Scientist: The target is a response regulator from Eisenbergiella, possibly just one domain of it. Our starting binder is a 64-residue helical miniprotein.

Target: MEVVIFYDKEAEWYKQCMSEPETDCRLYFRPWEKVYENEWLEEGGPSLAAVVVNGAAGMNCCHEIRKRSRGLPVLWVSDQEGFLAESRRIPVQEFWTQPVSCRLLKRIIQCMLAEYRKSRPSG

Starting binder: MSEEDRRVLREVLQRLKDEGPREAFERLDEMIEEAERRGASEEAINEVIRAFREAKDEDDARRQ

Modelled complex:
């Protein structure tokens, strides 16, 4: 399974400390602006998209993902609790607010992937 | 789910109830690390995260 992680400058440090949650999972980090390009959707696309992007840019990134994929699970980590209502309208599957440690981010992703496997046992 | 897994879940739920989600959030990494040391399964850790998220969402709703 593949996970794309869209990040902004303040979240770039996650690239250095994140380990992959399991052996058959690959993490791909992309600057959030790459959400508007087609590259991350190629060859079937990811199983999960994480948006670790502060402010309205994070909201815009989540909207673009949902525009392109109705069913893709989305994790949104924002600096603003006020986006909770919007996260439900998009929708995203998980909305968390900073601070989120590398370890916690990995665990949230693992949790979401486990739910994905349960809904698609044949895979 | 093992007996130890159920104990871990009870302890987390009790702490969320006693302290509230904001204070428990500061300890969430610590609680997960301790659960791992006790041999908690991935399923139990996922339930901890889910319970905390639900408590946080409920708390956020009350503040709005």
């Amino acid at each position: 399974m593949e996970v794309v992680i869209f990040y902004d400058k303040e979240a770039e440090w996650y690239k250095q400390c994140m380990s992959e949650p399991e052996t058959d999972c690959r993490l791909y980090f992309r600057p959030w602006e790459k959400v508007y390009e087609n590259e991350w959707l190629e060859e079937g696309g990811p199983s999960l998209a994480a948006v670790v992007v502060n402010g309205a840019a994070g909201m815009n990134c989540c909207h673009e993902i949902r525009k392109r994929s109705r069913g893709l699970p989305v994790l949104w980590v924002s600096d603003q609790e006020g986006f909770l209502a919007e996260s439900r309208r998009i929708p995203v599957q998980e909305f968390w607010t900073q601070p989120v440690s590398c370890r916690l981010l990995k665990r949230i992703i693992q949790c979401m992937l486990a739910e994905y496997r349960k809904s698609r046992p044949s895979g | 789910m093992s007996e130890e897994d159920r104990r871990v879940l009870r302890e987390v739920l009790q702490r969320l109830k006693d302290e509230g989600p904001r204070e428990a959030f500061e300890r969430l990494d610590e609680m997960i690390e301790e659960a791992e040391r006790r041999g908690a399964s991935e399923e139990a850790i996922n339930e901890v995260i889910r319970a905390f998220r639900e408590a946080k969402d409920e708390d956020d709703a009350r503040r709005q």

Where does it sit?

Colleague: Its second and third helices lie across the target's W96 strand, the following loop and the helix bearing R107. Every residue we name above 64 is the target's; the rest are the binder's. All structures and binding outcomes here are computed, not measured. Each variant is compared with the template, the best design so far.

Scientist: True or false: the I32Y variant binds less tightly than the template.

Colleague: True, as predicted. In helix 2, I32 only grazes the target's R103, L104 and R107. Tyrosine yields no reliable pose, perhaps because its ring cannot fit there.

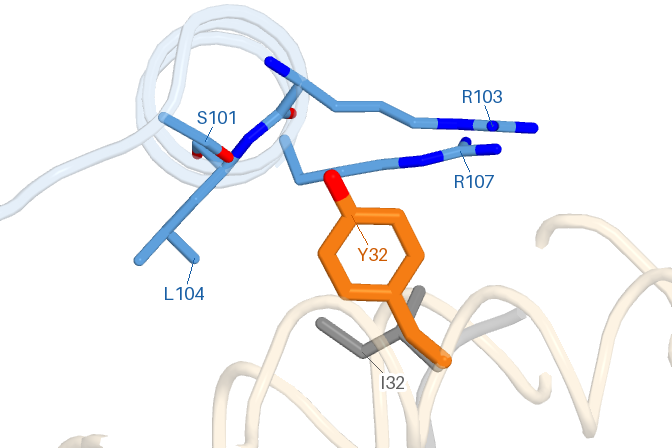
I32Y near the target's S101, R103, L104 and R107, with the old side chain gray, the new one orange and target residues blue. Here and below, any dashes link polar atoms that lie close in one sampled model; only those that persist from model to model count as bonds in the text.

Scientist: What is the predicted effect of E36Q?

Colleague: None. Helix 2's E36 forms salt bridges with R103 and R107, while glutamine hydrogen-bonds to R107. A neutral polar contact apparently suffices, but the template stays.

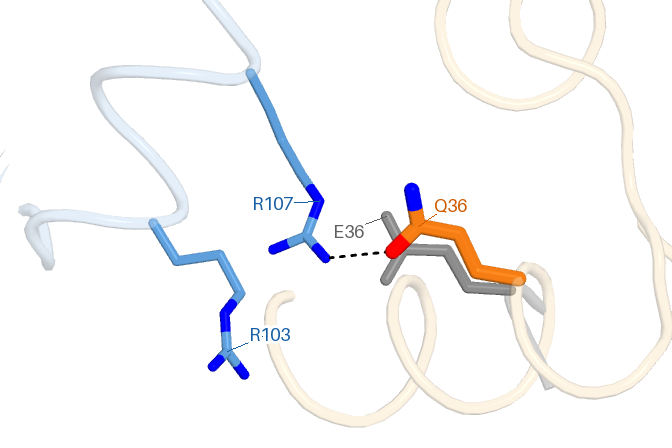
E36Q with the target's R103 and R107.

Scientist: True or false: N46F would outperform the template.

Colleague: True, it is predicted to. In helix 3, N46 packs against C111 alone, whereas phenylalanine covers Q110, C111 and A114. Burying more of this largely nonpolar patch probably outweighs losses elsewhere, including the E36 bridge to R103. N46F joins the template.

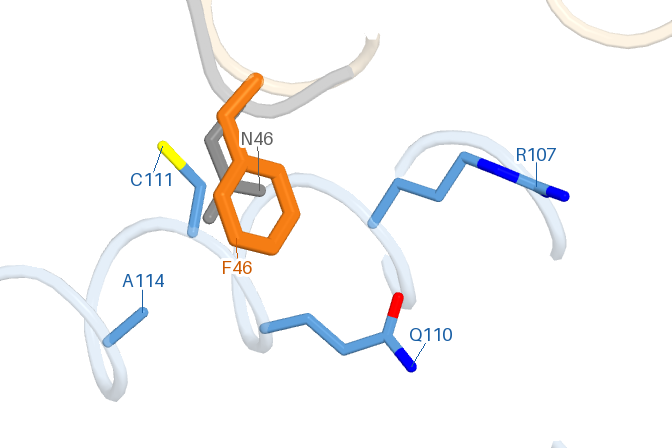
N46F with the target's R107, Q110, C111 and A114.

Scientist: Is K56Y expected to keep, gain or lose binding?

Colleague: Likely to lose it. Helix 3's K56 makes a salt bridge with E81 and a hydrogen bond with T97. Tyrosine manages just a hydrogen bond to E81, and may miss the positive charge near this acidic surface.

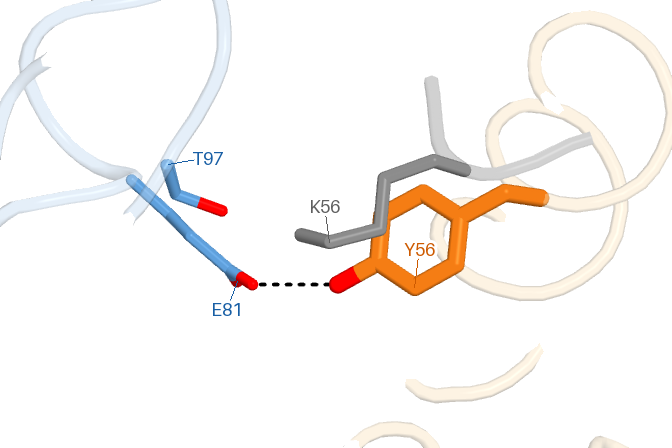
K56Y with the target's E81 and T97.

Scientist: Does R53N cost us anything?

Colleague: Yes, predicted binding falls. R53, in helix 3, pairs with E94 and rests against W96. Asparagine is short and polar, plausibly replacing neither contact, and the binder's placement becomes uncertain.

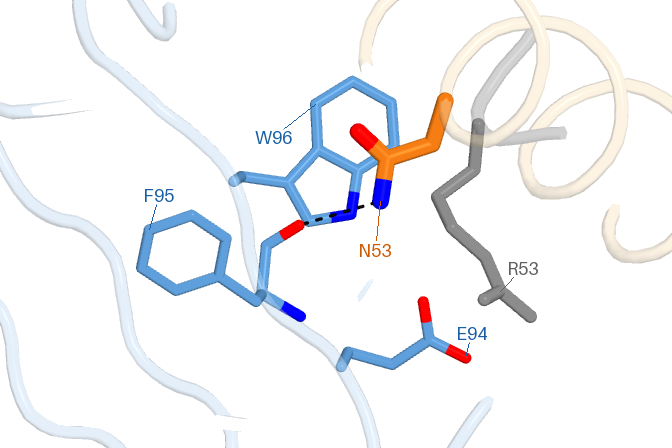
R53N with the target's E94, F95 and W96.

Scientist: True or false: Q64H weakens binding.

Colleague: False; predicted binding is roughly equal. Either side chain at the binder's tail merely brushes E81, so little seems at stake. The template keeps glutamine.

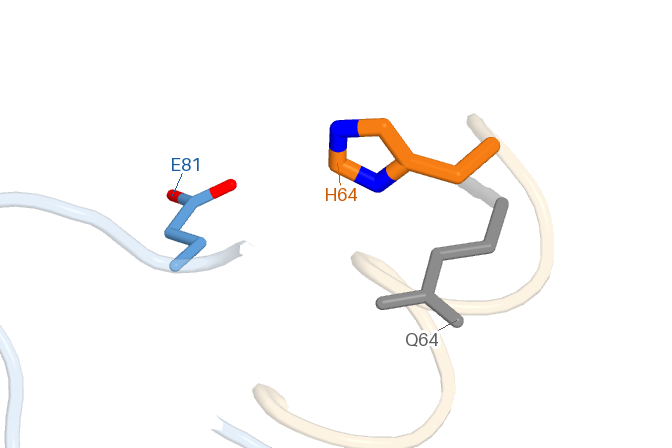
Q64H with the target's E81.

Scientist: A verdict on R50Q?

Colleague: Decline, by prediction. Helix 3's R50 forms a salt bridge with E115, while glutamine hydrogen-bonds to E94 instead. The neutral bond seems a poor exchange for the charge pair.

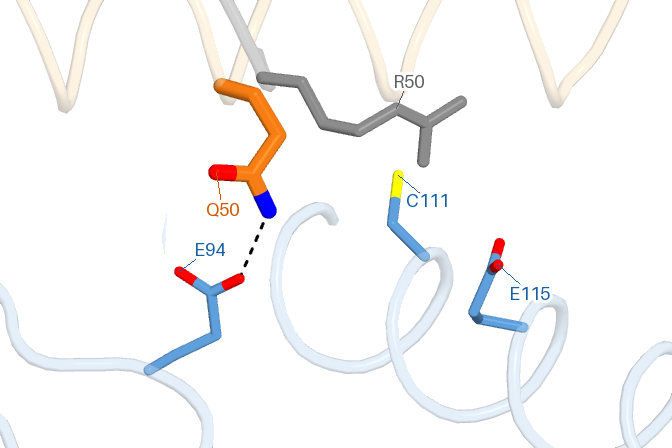
R50Q with the target's E94, C111 and E115.

Scientist: True or false: E36Y would beat the template.

Colleague: False, it is expected to underperform. The salt bridge with R107 gives way to ring packing. Since glutamine is tolerated, the likely problem is added bulk or losing any polar bond to R107, rather than charge alone.

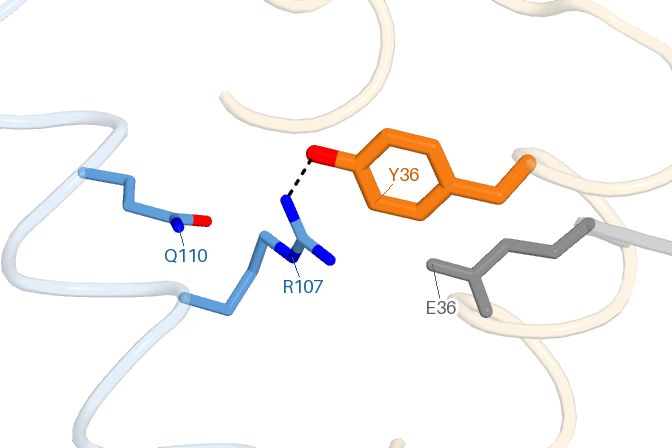
E36Y with the target's R107 and Q110.

Scientist: Should I49L keep, gain or lose binding?

Colleague: Lose, the prediction says. Helix 3's I49 lies against W96 and R107. Leucine retains both and adds I108, so the contacts don't explain the decline.

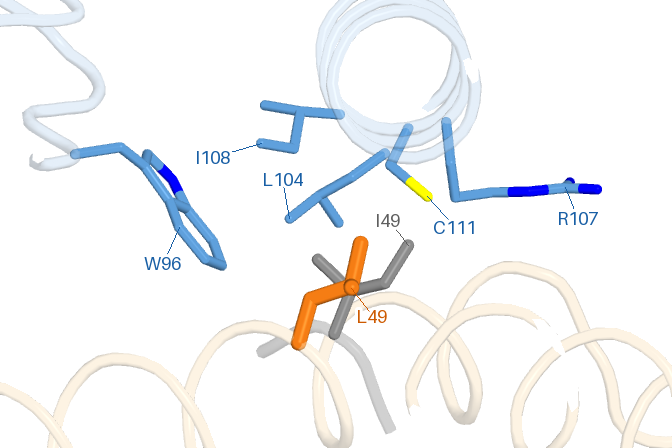
I49L with the target's W96, L104, R107, I108 and C111.

Scientist: Is there a cost to I45Q?

Colleague: Yes, modelled binding drops. I45, in helix 3, has no consistent target contact in this template, and glutamine only skims R107. Isoleucine may support the binder's own packing, though the contacts cannot establish that.

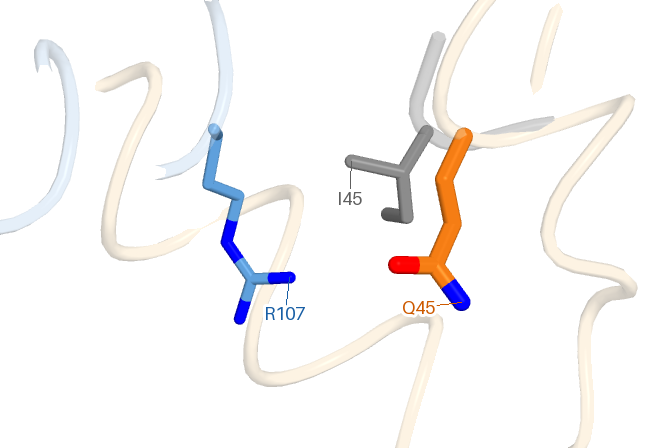
I45Q with the target's R107.

Scientist: True or false: the L28F variant binds less tightly.

Colleague: True, in the prediction. Helix 2's L28 nestles against L104, and with phenylalanine no dependable pose emerges. Both are hydrophobic, so size or shape is the likelier obstacle.

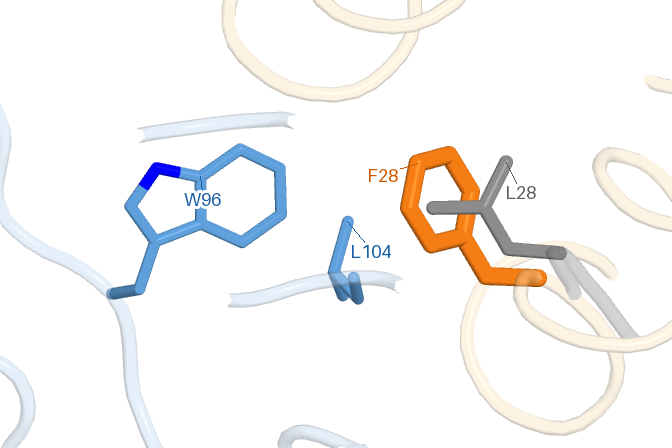
L28F with the target's W96 and L104.

Scientist: Sum up K56R.

Colleague: Improvement, as modelled. Lysine's contacts with E81 and T97 give way to arginine packing against L84 and hydrogen-bonding to the F95 backbone. Meanwhile, the binder's D60 leaves the like-charged E81, and E36 regains R103. Unlike tyrosine, arginine keeps the charge, and its reach to the strand probably helps. K56R is carried forward.

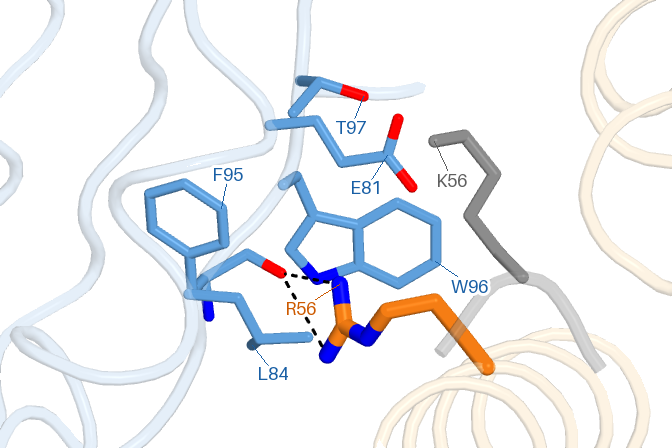
K56R with the target's E81, L84, F95, W96 and T97.

Scientist: True or false: E42D would outdo the template.

Colleague: False, it is predicted to do worse. Both acids at this helix 3 position pair with R107, but the variant loses the R22 bridge to E81 and R50's packing against E115. The shorter side chain may pull the binder slightly out of position.

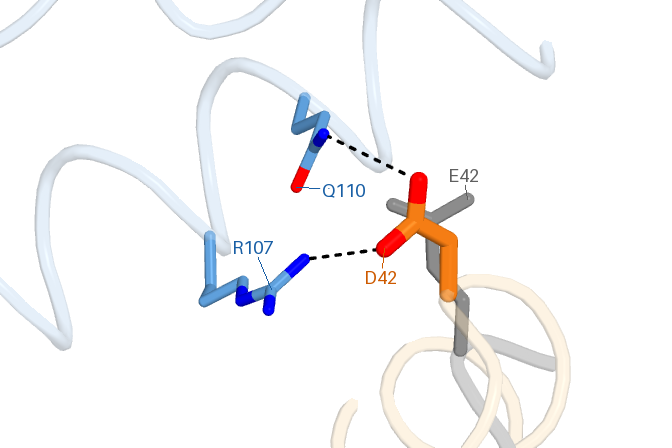
E42D with the target's R107 and Q110.

Scientist: Do you expect F46W to keep, gain or lose binding?

Colleague: It is likely to lose a great deal. Tryptophan leaves phenylalanine's Q110 and A114 contacts, packing against E94, I108, C111 and M112 and hydrogen-bonding to E115. I49 also loses R107, and R50 loses C111. The bigger ring appears to settle elsewhere at its neighbors' expense.

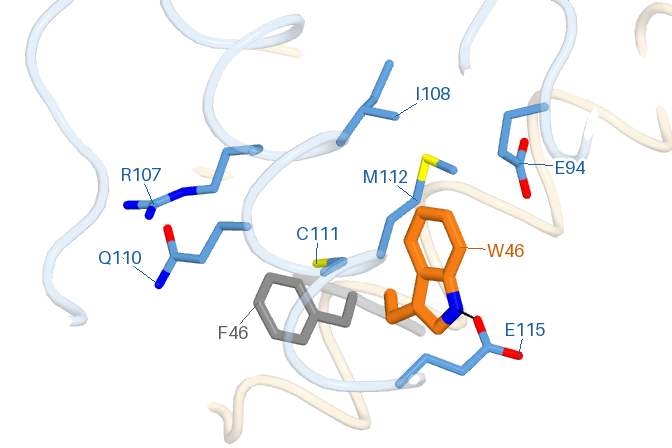
F46W with the target's E94, R107, I108, Q110, C111, M112 and E115.

Scientist: Does F52V cost us binding?

Colleague: Yes, the predicted loss is large. Helix 3's F52 packs against W96, whereas valine makes no lasting target contact, presumably being too short. R53 moves onto W96 without making up the loss.

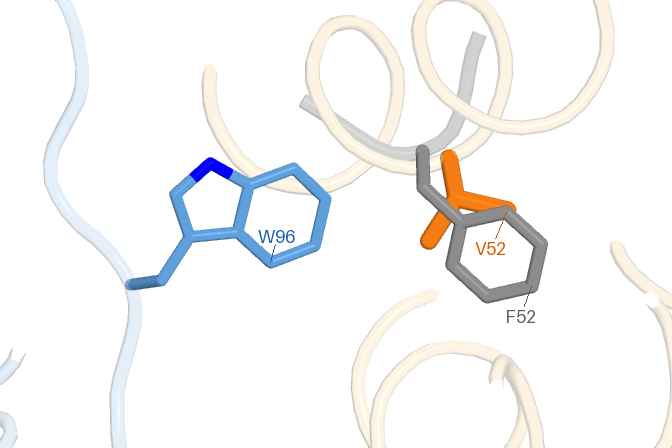
F52V with the target's W96.

Scientist: True or false: R53T loosens binding.

Colleague: False; it is predicted to bind more tightly. In this template, R53 bridges to E94 and hydrogen-bonds to the Q93 backbone. Threonine packs against W96 instead, and R56 takes over the E94 bridge. Threonine's methyl group may suit the ring better than asparagine's amide, though the R53N variant also lacks R56 as a substitute partner for E94. R53T enters the template.

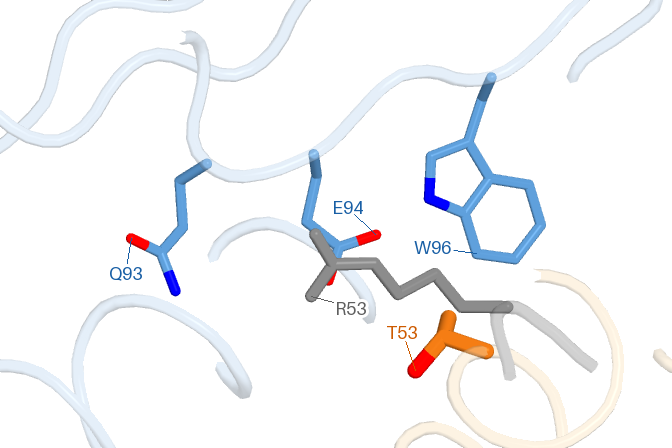
R53T with the target's Q93, E94 and W96.

Scientist: And E19R?

Colleague: Decline, and a steep predicted one. Helix 1's E19 makes no regular target contact, yet arginine leaves the pose unresolved. The contacts offer no explanation, although reversing a charge might disturb the binder itself.

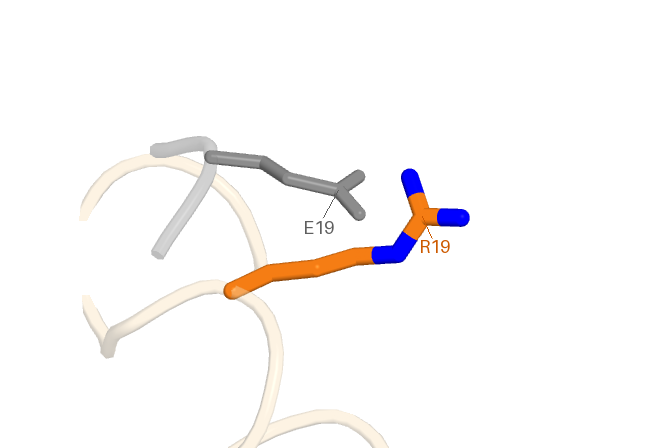
E19R laid onto the template's pose, with no target residue close enough to be drawn.

Scientist: Which design comes out best overall?

Colleague: The one carrying N46F, K56R and R53T. It is predicted to bind far better than the start, with a confidently modelled interface.

Final binder: MSEEDRRVLREVLQRLKDEGPREAFERLDEMIEEAERRGASEEAIFEVIRAFTEARDEDDARRQ

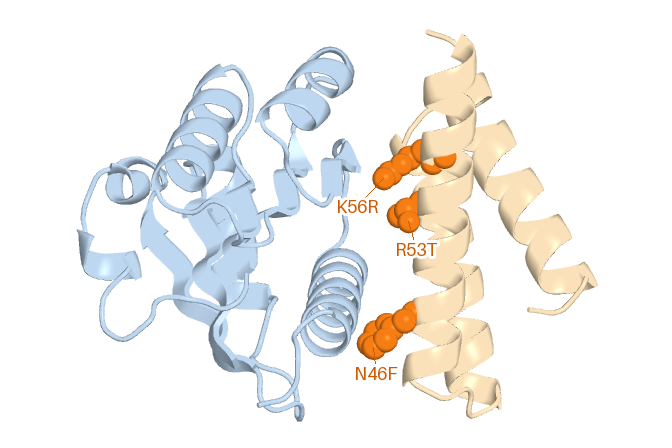
The whole final complex, with the target pale blue, the binder pale orange and side chains that differ from the start as orange spheres.

Scientist: So what does this target want from a binder?

Colleague: The predictions favor a closely fitted nonpolar center. The binder's F25, L28, F52 and T53 gather around the target's W96, I49 rests against R107 and C111, and F46 covers Q110, C111 and A114.

Around that, they favor complementary charges: arginine at 50 for E115, arginine at 56 for E94 and the F95 backbone, and glutamates at 33, 36 and 42 for R103 and R107. Glutamine also serves at 36, and histidine at 64 changes little.

They disfavor larger rings at 28, 32 and 46, tyrosine at 36 or 56, valine at 52, glutamine at 50 and, at least alongside K56, asparagine at 53. Even I49L and E42D lower predicted binding, so similar chemistry is no guarantee of fit. Finally, they favor keeping I45 and E19, a reminder that residues with little or no target contact can still matter.